Shaping an antibody Fv against an acyl carrier protein

The target, an acyl carrier protein from Actinomycetes: MTIDDLRRILTECAGEDESVDLGGDILDTPFTELGYDSLALMETAARIEQEFGVAIPDDEFAELATPRAVLAAVSTAVSAAA

The starting antibody Fv: VH: EVKLVESGGGLVQPGGSLRLSCATSGFTFSDYLMAWVRQPPGKALEWLAFIDNKDYEYTTDYSASVKGRFTISRDNSQSILYLQMNTLRAEDSATYYCARLNYKGIPLDYWGQGTLVTVSA VL: QVLMTQTPLSLPVSLGDQASISCRSSQSPVGKGGGNLFEWYLQKPGQSPKLLIYKASNRASGVPDRFSGSGSGTDFTLKISRVEAEDLGVYYCFQIYLSKWTFGGGTKLEIK

The predicted pose of the binder on its target:
């Protein structure tokens, strides 16, 4: 999964009444500053699992505050499934 | 064991108010997103409100049907969820359930037994 | 608004039959992913709803393997391979999609 994959998924999981700007370097910007709540992030995680066939561990998901953390968690999950 | 127990339902006149409580145990309450759902007699389930966990500063959202009349809140020291219902209408008559959301994308994974609210003149 | 349409509204079956219940999401806006947070519940008479399936296809703890869920996007199906008496009740689909929370209208599974 690349940052462009995650950017697409985050855009698709944004609320209908929300406009989020994911342009530029978002890797270290907390999701709360990008305008996401826990619900939108639950939708994001479920979408990642559906598209990439990996699950982010429940106790680790709540600690994934940035896109960089999500990319790292997905990479670890792919390696563990191999 | 996760337990959710609602209370505070009863008979109320139109325009009246009630506060529902949901006592929780068996999990770290402040870490979880909580919700209220209702079911009018013989009808489908309807989501009403949620309140986020401490990492998201307990932000709230409401369905259009109750926004401005109902307030969801939580007492994290006592592990109790609340629903303050104002300006009650006949269509608010239902069984009210509290429910928990899991971080792993399991919305509404545990439900209480419900408390009945009847709004009649 | 997102609508969840369940079919059939009532499903009479004999014990041991296979049962199939469908749920369709109208999804708005079009083209966005659906079904990421999709669940099936059983509500037995006089009881609160109980989770059967989460993320469209995963059985909740303690749910017998005769229950299976499938589907993605806008169309989802719950199947019961061999209906037992304890399966009686109303089945609800549920989705959180783009922060909209929607239950289906319910399907009553009747033994007979």
């Amino acid at each position: 999964m690349t940052i462009d994959d995650l950017r697409r998924i985050l855009t698709e999981c944004a609320g209908e009444d929300e406009s989020v700007d994911l342009g530029g370097d978002i890797l270290d910007t907390p999701f709360t500053e990008l305008g996401y709540d826990s619900l939108a992030l639950m939708e994001t995680a479920a979408r990642i699992e559906q598209e990439f066939g990996v699950a982010i561990p429940d106790d680790e998901f709540a600690e994934l505050a940035t896109p960089r953390a999500v990319l790292a968690a997905v990479s670890t999950a792919v390696s563990a499934a191999a | 064991e996760v337990k959710l127990v609602e209370s505070g339902g009863g008979l109320v006149q139109p325009g009246g108010s009630l506060r529902l409580s949901c006592a929780t145990s068996g999990f770290t309450f402040s870490d979880y997103l909580m919700a209220w759902v209702r079911q009018p007699p013989g009808k489908a389930l309807e989501w009403l409100a949620f309140i986020d966990n401490k990492d998201y500063e307990y932000t709230t959202d409401y369905s259009a049907s109750v926004k401005g009349r109902f307030t969801i809140s939580r007492d994290n020291s006592q592990s109790i969820l609340y629903l303050q219902m104002n300006t009650l209408r006949a269509e608010d008559s239902a069984t009210y359930y509290c429910a928990r959301l899991n971080y792993k994308g399991i919305p509404l994974d545990y439900w209480g037994q419900g408390t009945l609210v009847t709004v009649s003149a | 608004q997102v609508l969840m349409t369940q079919t059939p509204l009532s499903l009479p079956v004999s014990l041991g039959d296979q049962a199939s219940i469908s749920c369709r999401s109208s999804q708005s806006p079009v083209g966005k992913g659906g079904g990421n947070l999709f669940e099936w519940y059983l509500q037995k008479p006089g009881q609160s709803p109980k989770l059967l399936i989460y993320k469209a296809s995963n059985r909740a703890s303690g749910v017998p393997d005769r229950f299976s869920g499938s589907g993605s996007g806008t169309d989802f199906t719950l199947k019961i391979s061999r209906v037992e008496a304890e399966d009686l009740g109303v089945y609800y689909c549920f989705q959180i999609y783009l922060s909209k929370w929607t239950f289906g209208g319910g399907t009553k599974l009747e033994i007979k």

The site centered on a target helix carrying the hydrophobic L39 and M42 and the acidic E43, with D37 just before it. Binder residues are marked HC (heavy chain) or LC (light chain) and numbered sequentially along each chain; unmarked residues are the target's. At the start, HC F50, LC I96 and LC W101 surrounded L39, HC D52 hydrogen-bonded to S38, and the CDR-L3 backbone met E43. All structures and binding outcomes here were computed, not measured.

Trial 1 made HC Y103E, LC S28F and LC G33T, and the variant was predicted to be about as effective a binder as the starting design. HC Y103 in CDR-H3 had rested against A62, while the glutamate only grazed D58. Neither new LC side chain made steady contact. The A62 contact therefore seemed dispensable, and the starting sequence remained the working design.

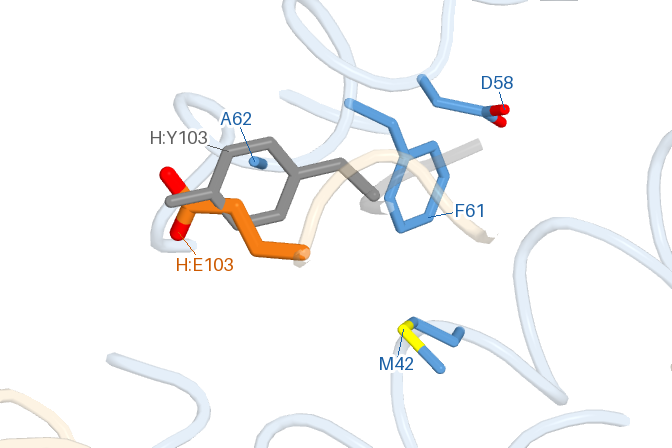
HC Y103E beside M42, D58, F61 and A62, with the old side chain gray, the new one orange and target residues blue. The close-ups each come from a single predicted structure, whose polar contacts are dashed; only those that persist from model to model count as bonds in the text.

In trial 2, the HC I106L, LC G33R, LC N36I and LC L98F mutant was expected to bind less avidly than the working design. It could not be placed reliably on the target. Only LC L98 had been firmly engaged, lying against G15 with its backbone bonded to E43. A rigid ring may have fitted poorly there, but the cause was unresolved, and the set was dropped.

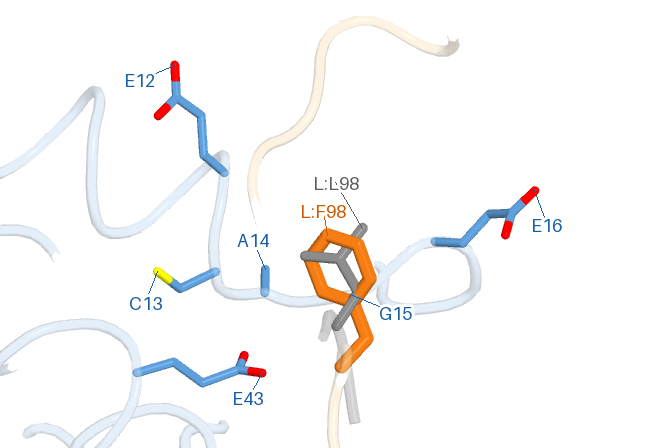
LC L98F near C13, G15, E16 and E43.

Trial 3 combined HC F50Y, HC L101R, HC Y103N and LC G31Y, and this variant was predicted to bind better than the working design. HC Y50 in CDR-H2 kept its ring on L39 while gaining a hydrogen bond to D37. In CDR-L1, where glycine had offered no steady contact, LC Y31 bonded to E43 and lay against R47. Tyrosine plausibly suited both spots because it can cover a surface and donate a hydrogen bond to a carboxylate. The new CDR-H3 residues touched only lightly, and the salt bridge from LC K55 to E49 was lost. All four substitutions entered the working design.

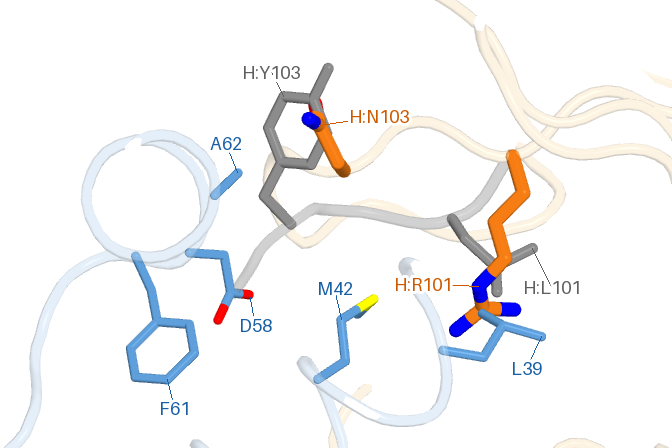
HC Y103N and HC L101R with L39, M42, D58 and A62.

Trial 4 brought HC K104Q, LC I96D, LC S99Y and LC W101M, and predicted affinity declined sharply. No dependable complex emerged. LC I96 and LC W101 had both enclosed L39, and putting a charge beside that leucine while removing a broad ring probably spoiled its hydrophobic surroundings. The working design stayed as it was.

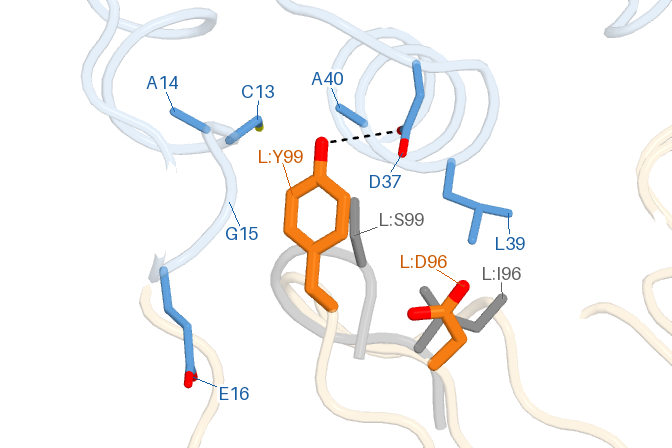
LC S99Y and LC I96D near G15, D37, L39 and A40.

With HC D52Y, HC K104R, LC N36G and LC Y97R in trial 5, modelled engagement with the target was severely impaired. The binding position again became uncertain. HC D52 had bonded to the side chain and backbone of S38, despite the like charge of nearby D37. A bulky tyrosine could hardly be expected to reproduce that geometry, although the other changes may have contributed. None was kept.

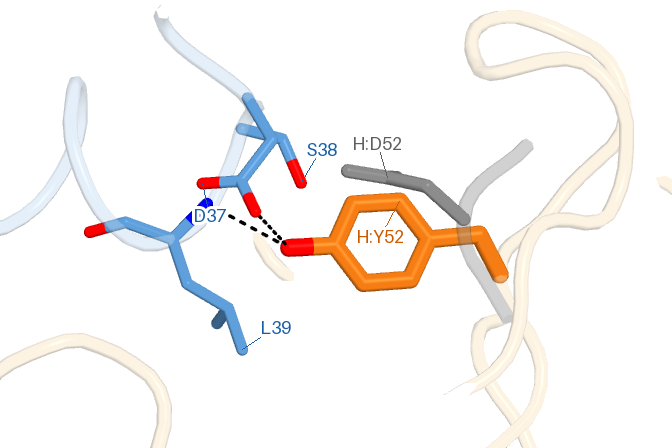
HC D52Y facing D37, S38 and L39.

After HC Y50F, HC D52E, HC R101G and LC Y31A in trial 6, computed binding was far worse than that of the working design. HC E52 preserved the bonds to S38 but pressed against the acidic D37. HC F50 lacked the hydroxyl to bond to D37, HC G101 made no steady contact, and LC A31 lost the bond to E43 and most of its contact with R47. A new bond from LC S99 to D37 apparently could not compensate, and the variant was set aside.

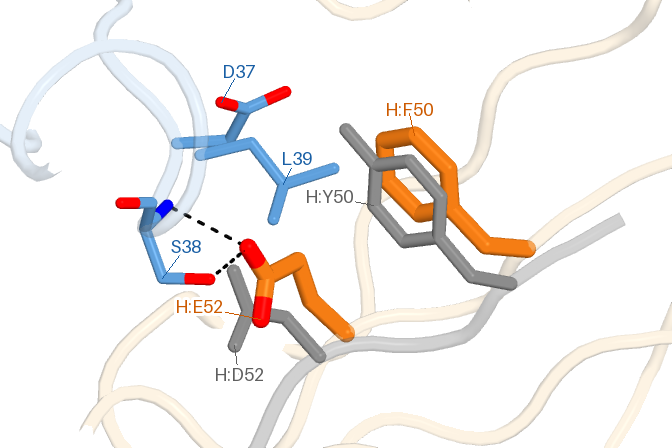
HC D52E and HC Y50F around D37, S38 and L39.

Trial 7 introduced HC G105N, LC Y31R and LC L37E, giving a weaker predicted binder than the working design. LC R31 lost the tyrosine's bond to E43 and put a positive charge near R47. LC E37 still touched M42 but no longer E43, and the backbone bond from LC S99 to E43 disappeared. Each new charge probably clashed with its local neighbors, so even this acidic target did not welcome arginine everywhere. Nothing was carried forward.

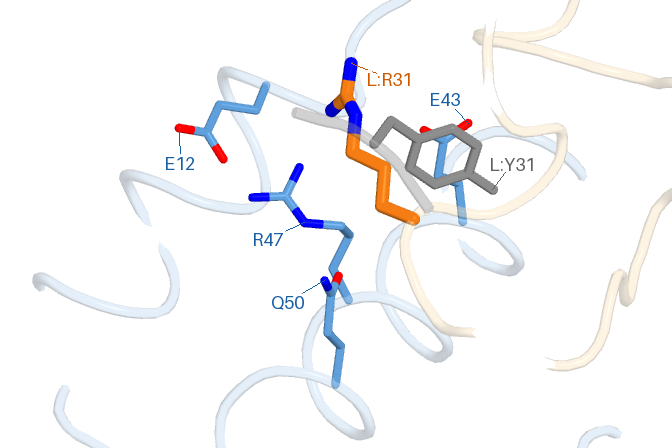
LC Y31R near E43, R47 and Q50, with the old binder laid onto the new pose.

In trial 8, the HC D55R, HC T59I, LC G33F and LC I96V mutant was expected to bind more avidly than the working design. HC D55 in CDR-H2 had only brushed T32, whereas the arginine formed a salt bridge with E63 and bonded to the backbone of A62 and E63. Its length and positive charge seemed well matched to that acidic edge. HC I59 settled against D37 and LC F33 against Q50, while the smaller LC V96 loosened its contact with L39. All four joined the working design.

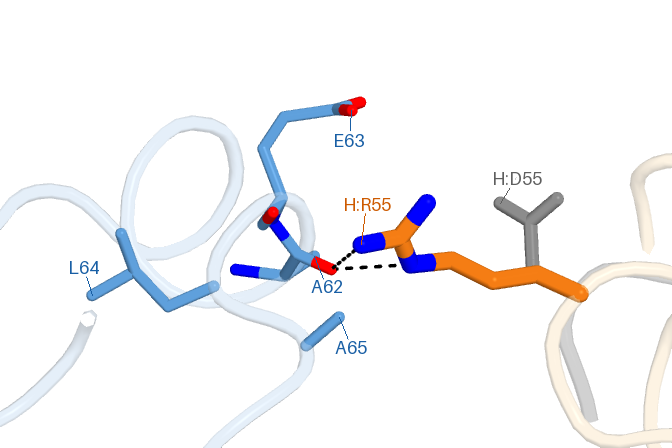
HC D55R alongside A62, E63, L64 and A65.

Trial 9 tested HC L33F, HC Y50S, LC K32Y and LC L37T, and the variant was predicted to bind far worse than the working design. HC F33 still reached L39, but HC S50 lost both D37 and L39, and LC T37 lost M42 and E43. LC Y32 gave up the hold that lysine had on Q50. The smaller polar side chains probably left the central helix poorly covered, and the set was discarded.

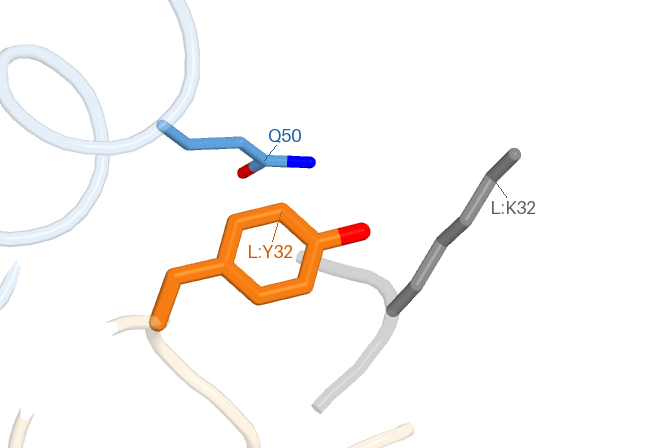
LC K32Y beside Q50, with the old binder laid onto the new pose.

For trial 10, with HC Y56F, HC E57G and LC V30L, predicted affinity fell steeply. The contacts did not explain it. HC F56 kept the tyrosine's packing on D37, S38 and L41 and added T32, HC E57 had only skimmed T32, and neither LC V30 nor LC L30 made steady contact. The missing hydroxyl or a more flexible CDR-H2 might have mattered. The working design was unchanged.

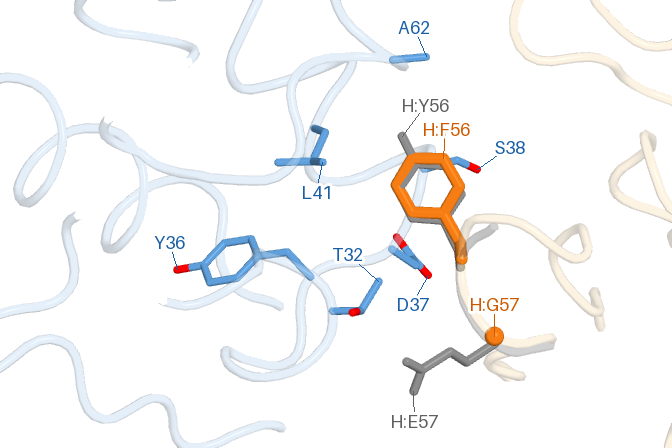
HC Y56F and HC E57G near T32, D37, S38 and L41.

When the binder took on HC R101N, LC Y31L, LC L37F and LC L98W in trial 11, its modelled engagement was heavily impaired. HC R101 had by then settled onto L39, which the shorter asparagine hardly reached. LC L31 still met R47, but LC F37 lost E43, and LC W98 moved from C13 toward G15 and E16. The CDR-L3 backbone bonds to E43 vanished, as did salt bridges from HC K67 and LC K100 to D17. The larger rings may have displaced that loop. These substitutions were not retained.

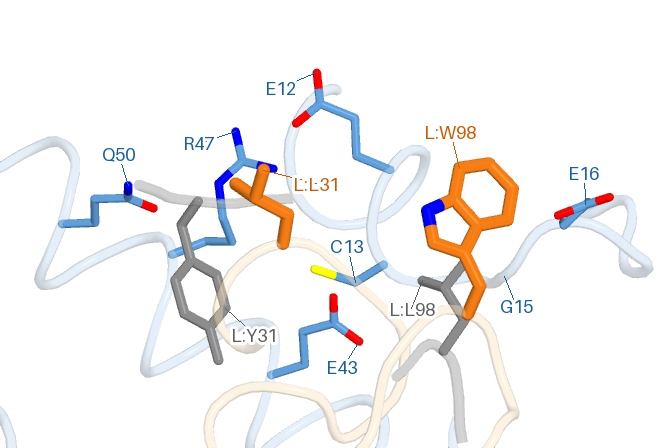
LC L98W and LC Y31L with C13, G15, E16, E43 and R47.

Trial 12 restored three starting residues through HC R55D, LC F33G and LC V96I, and computed binding was worse than that of the working design. The bonds to A62 and E63 disappeared along with the LC F33 contact on Q50, although LC I96 regained L39 and HC N103 picked up S38 and M42. Since HC I59 remained, it could not alone account for the gain in trial 8. The arginine's charge pairing was a plausible contributor, and the working design kept all three of its residues.

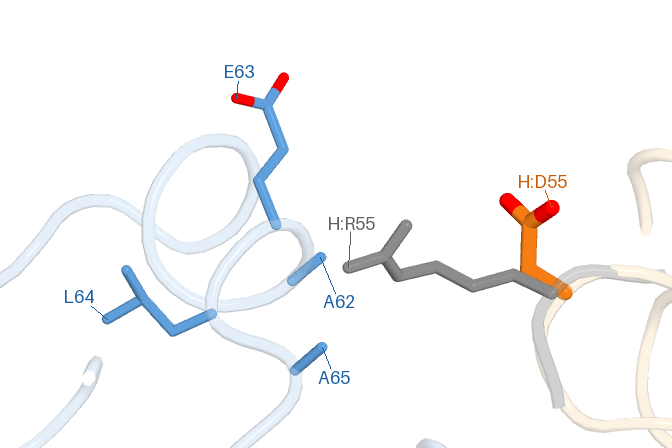
HC R55D next to A62, E63, L64 and A65.

Trial 13 made HC E57D, HC R101L, LC Y31G and LC K32N, yielding a weaker predicted binder than the working design. HC D57 no longer reached T32, and the other three replacements reduced firm contacts with L39, R47 and Q50, respectively, to glancing ones. Every new side chain was shorter, which suggested that reach mattered. The variant was dropped.

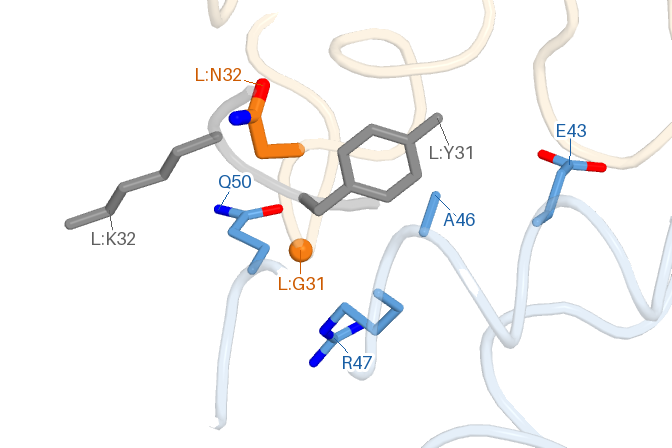
LC Y31G and LC K32N near E43, A46, R47 and Q50.

In trial 14, the LC V30W, LC F33G and LC K55Y mutant was expected to bind more avidly than the working design. Where valine had made no steady contact, LC W30 spread across E43, A46 and R47 and hydrogen-bonded to E43. The indole, a broad ring with its own donor, appeared to suit this partly charged helix face. LC G33 traded packing on Q50 for a backbone bond to E49, LC K32 moved onto A45 and A46, and LC Y31 left R47, suggesting that CDR-L1 had resettled. LC Y55 gave up the lysine's salt bridge with D58. All three became part of the working design.

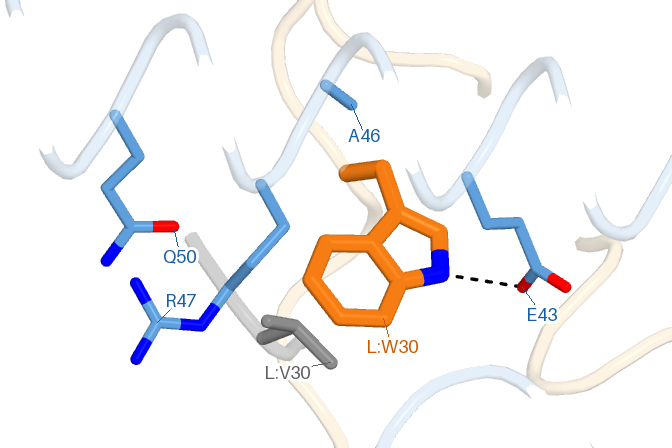
LC V30W against E43, A46, R47 and Q50, with the old binder laid onto the new pose.

Trial 15 combined HC Y56F, HC I59T, LC K32S and LC G33L, and the variant was predicted to bind far worse than the working design. The new HC residues kept their packing, though neighboring HC E57 lost T32. LC K32 had been lying on A45 and A46 while pairing with D58, and serine did neither. LC L33 lost the backbone bond to E49, and LC W30 lost its bond to E43. Disruption of CDR-L1 was a likely cause, and nothing was kept.

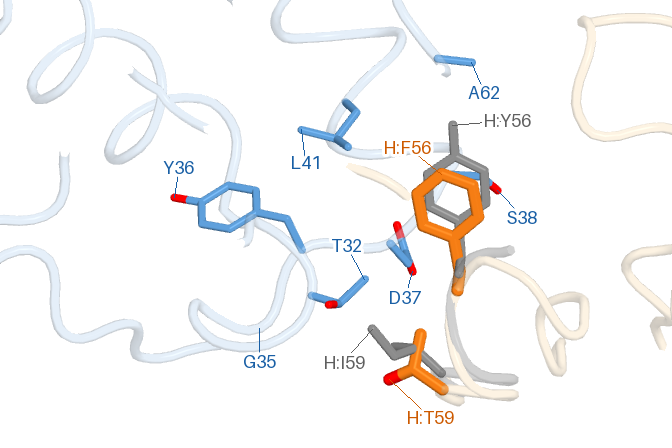
HC Y56F and HC I59T beside T32, D37, S38 and L41.

With HC Y50H, HC K104Y, LC Y31H and LC L98P in trial 16, predicted affinity dropped sharply. The variant had no trustworthy placement. Proline lacks the backbone NH with which LC L98 presumably bonded to E43, and histidine may have been too short to serve both D37 and L39 as HC Y50 had. The other two positions had touched only lightly. The working design stood.

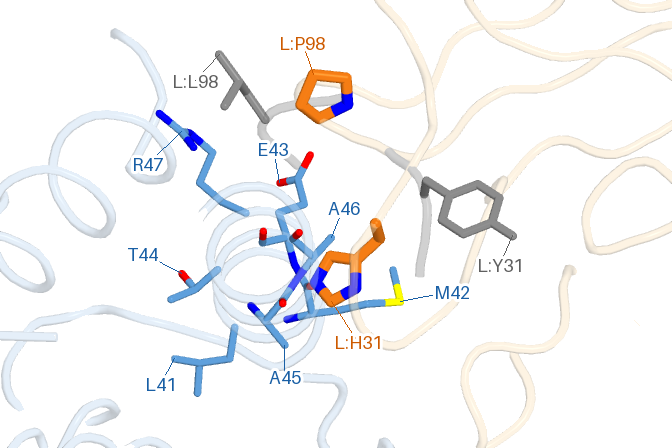
LC L98P and LC Y31H near M42, E43, A46 and R47, with the variant laid onto the earlier design's pose.

Trial 17 applied HC R55Y, HC I59P, LC Y31G and LC K100R, and modelled engagement was severely impaired. No reliable complex was found. HC R55 and LC Y31 had become marginal contacts, while HC I59 lay against D37 and LC K100 paired with D17. Arginine kept the latter's charge, so distortion of CDR-H2 by proline was a reasonable but unproven suspect. The set was rejected.

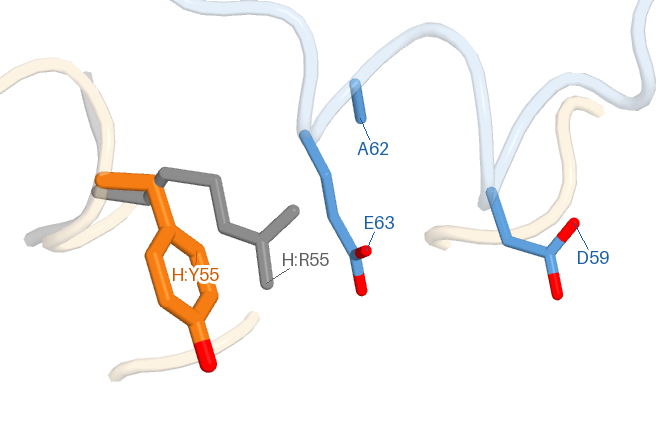
HC R55Y near D59, A62 and E63.

The best design overall came from trial 14, with a confidently modelled interface and far better predicted binding than the start. It carried HC F50Y, HC D55R, HC T59I, HC L101R and HC Y103N, along with LC V30W, LC G31Y, LC K55Y and LC I96V.

Its sequence: VH: EVKLVESGGGLVQPGGSLRLSCATSGFTFSDYLMAWVRQPPGKALEWLAYIDNKRYEYITDYSASVKGRFTISRDNSQSILYLQMNTLRAEDSATYYCARRNNKGIPLDYWGQGTLVTVSA VL: QVLMTQTPLSLPVSLGDQASISCRSSQSPWYKGGGNLFEWYLQKPGQSPKLLIYYASNRASGVPDRFSGSGSGTDFTLKISRVEAEDLGVYYCFQVYLSKWTFGGGTKLEIK

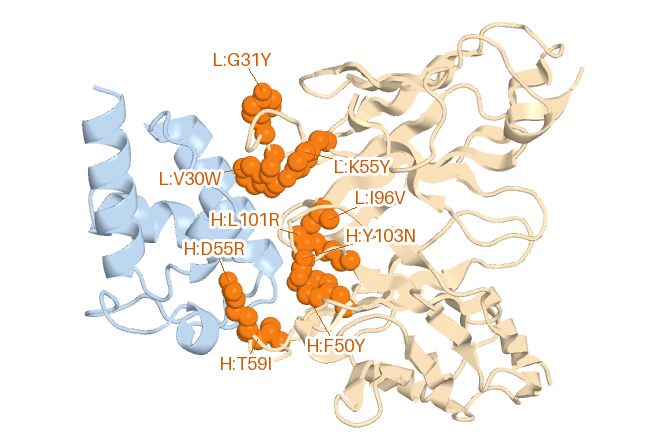
The whole final complex, with the target pale blue, the binder pale orange and side chains that differ from the start as orange spheres.

Because substitutions came in groups, the lessons for single positions remained inferences. The predictions favored enclosing L39 with substantial side chains at HC L33, HC Y50, HC R101 and LC W101, with LC L37 covering M42. Around D37 and S38, they favored the hydroxyl of HC Y50, the short hydrogen-bonding HC D52, and packing from HC Y56 and HC I59. E43 was best served by an indole at LC W30 and the backbone of LC L98 and LC S99, with a flexible LC G33 meeting E49. Long positive side chains suited the acidic rim: LC K32 at D58, LC K100 at D17 and, less consistently, HC R55 near E63.

The predictions disfavored variants that put a carboxylate beside L39 or M42, added positive charge beside R47, or shortened the side chains covering the central helix. They also weighed against those with rings at LC 98, phenylalanine at HC 56, or proline in the contacting loops.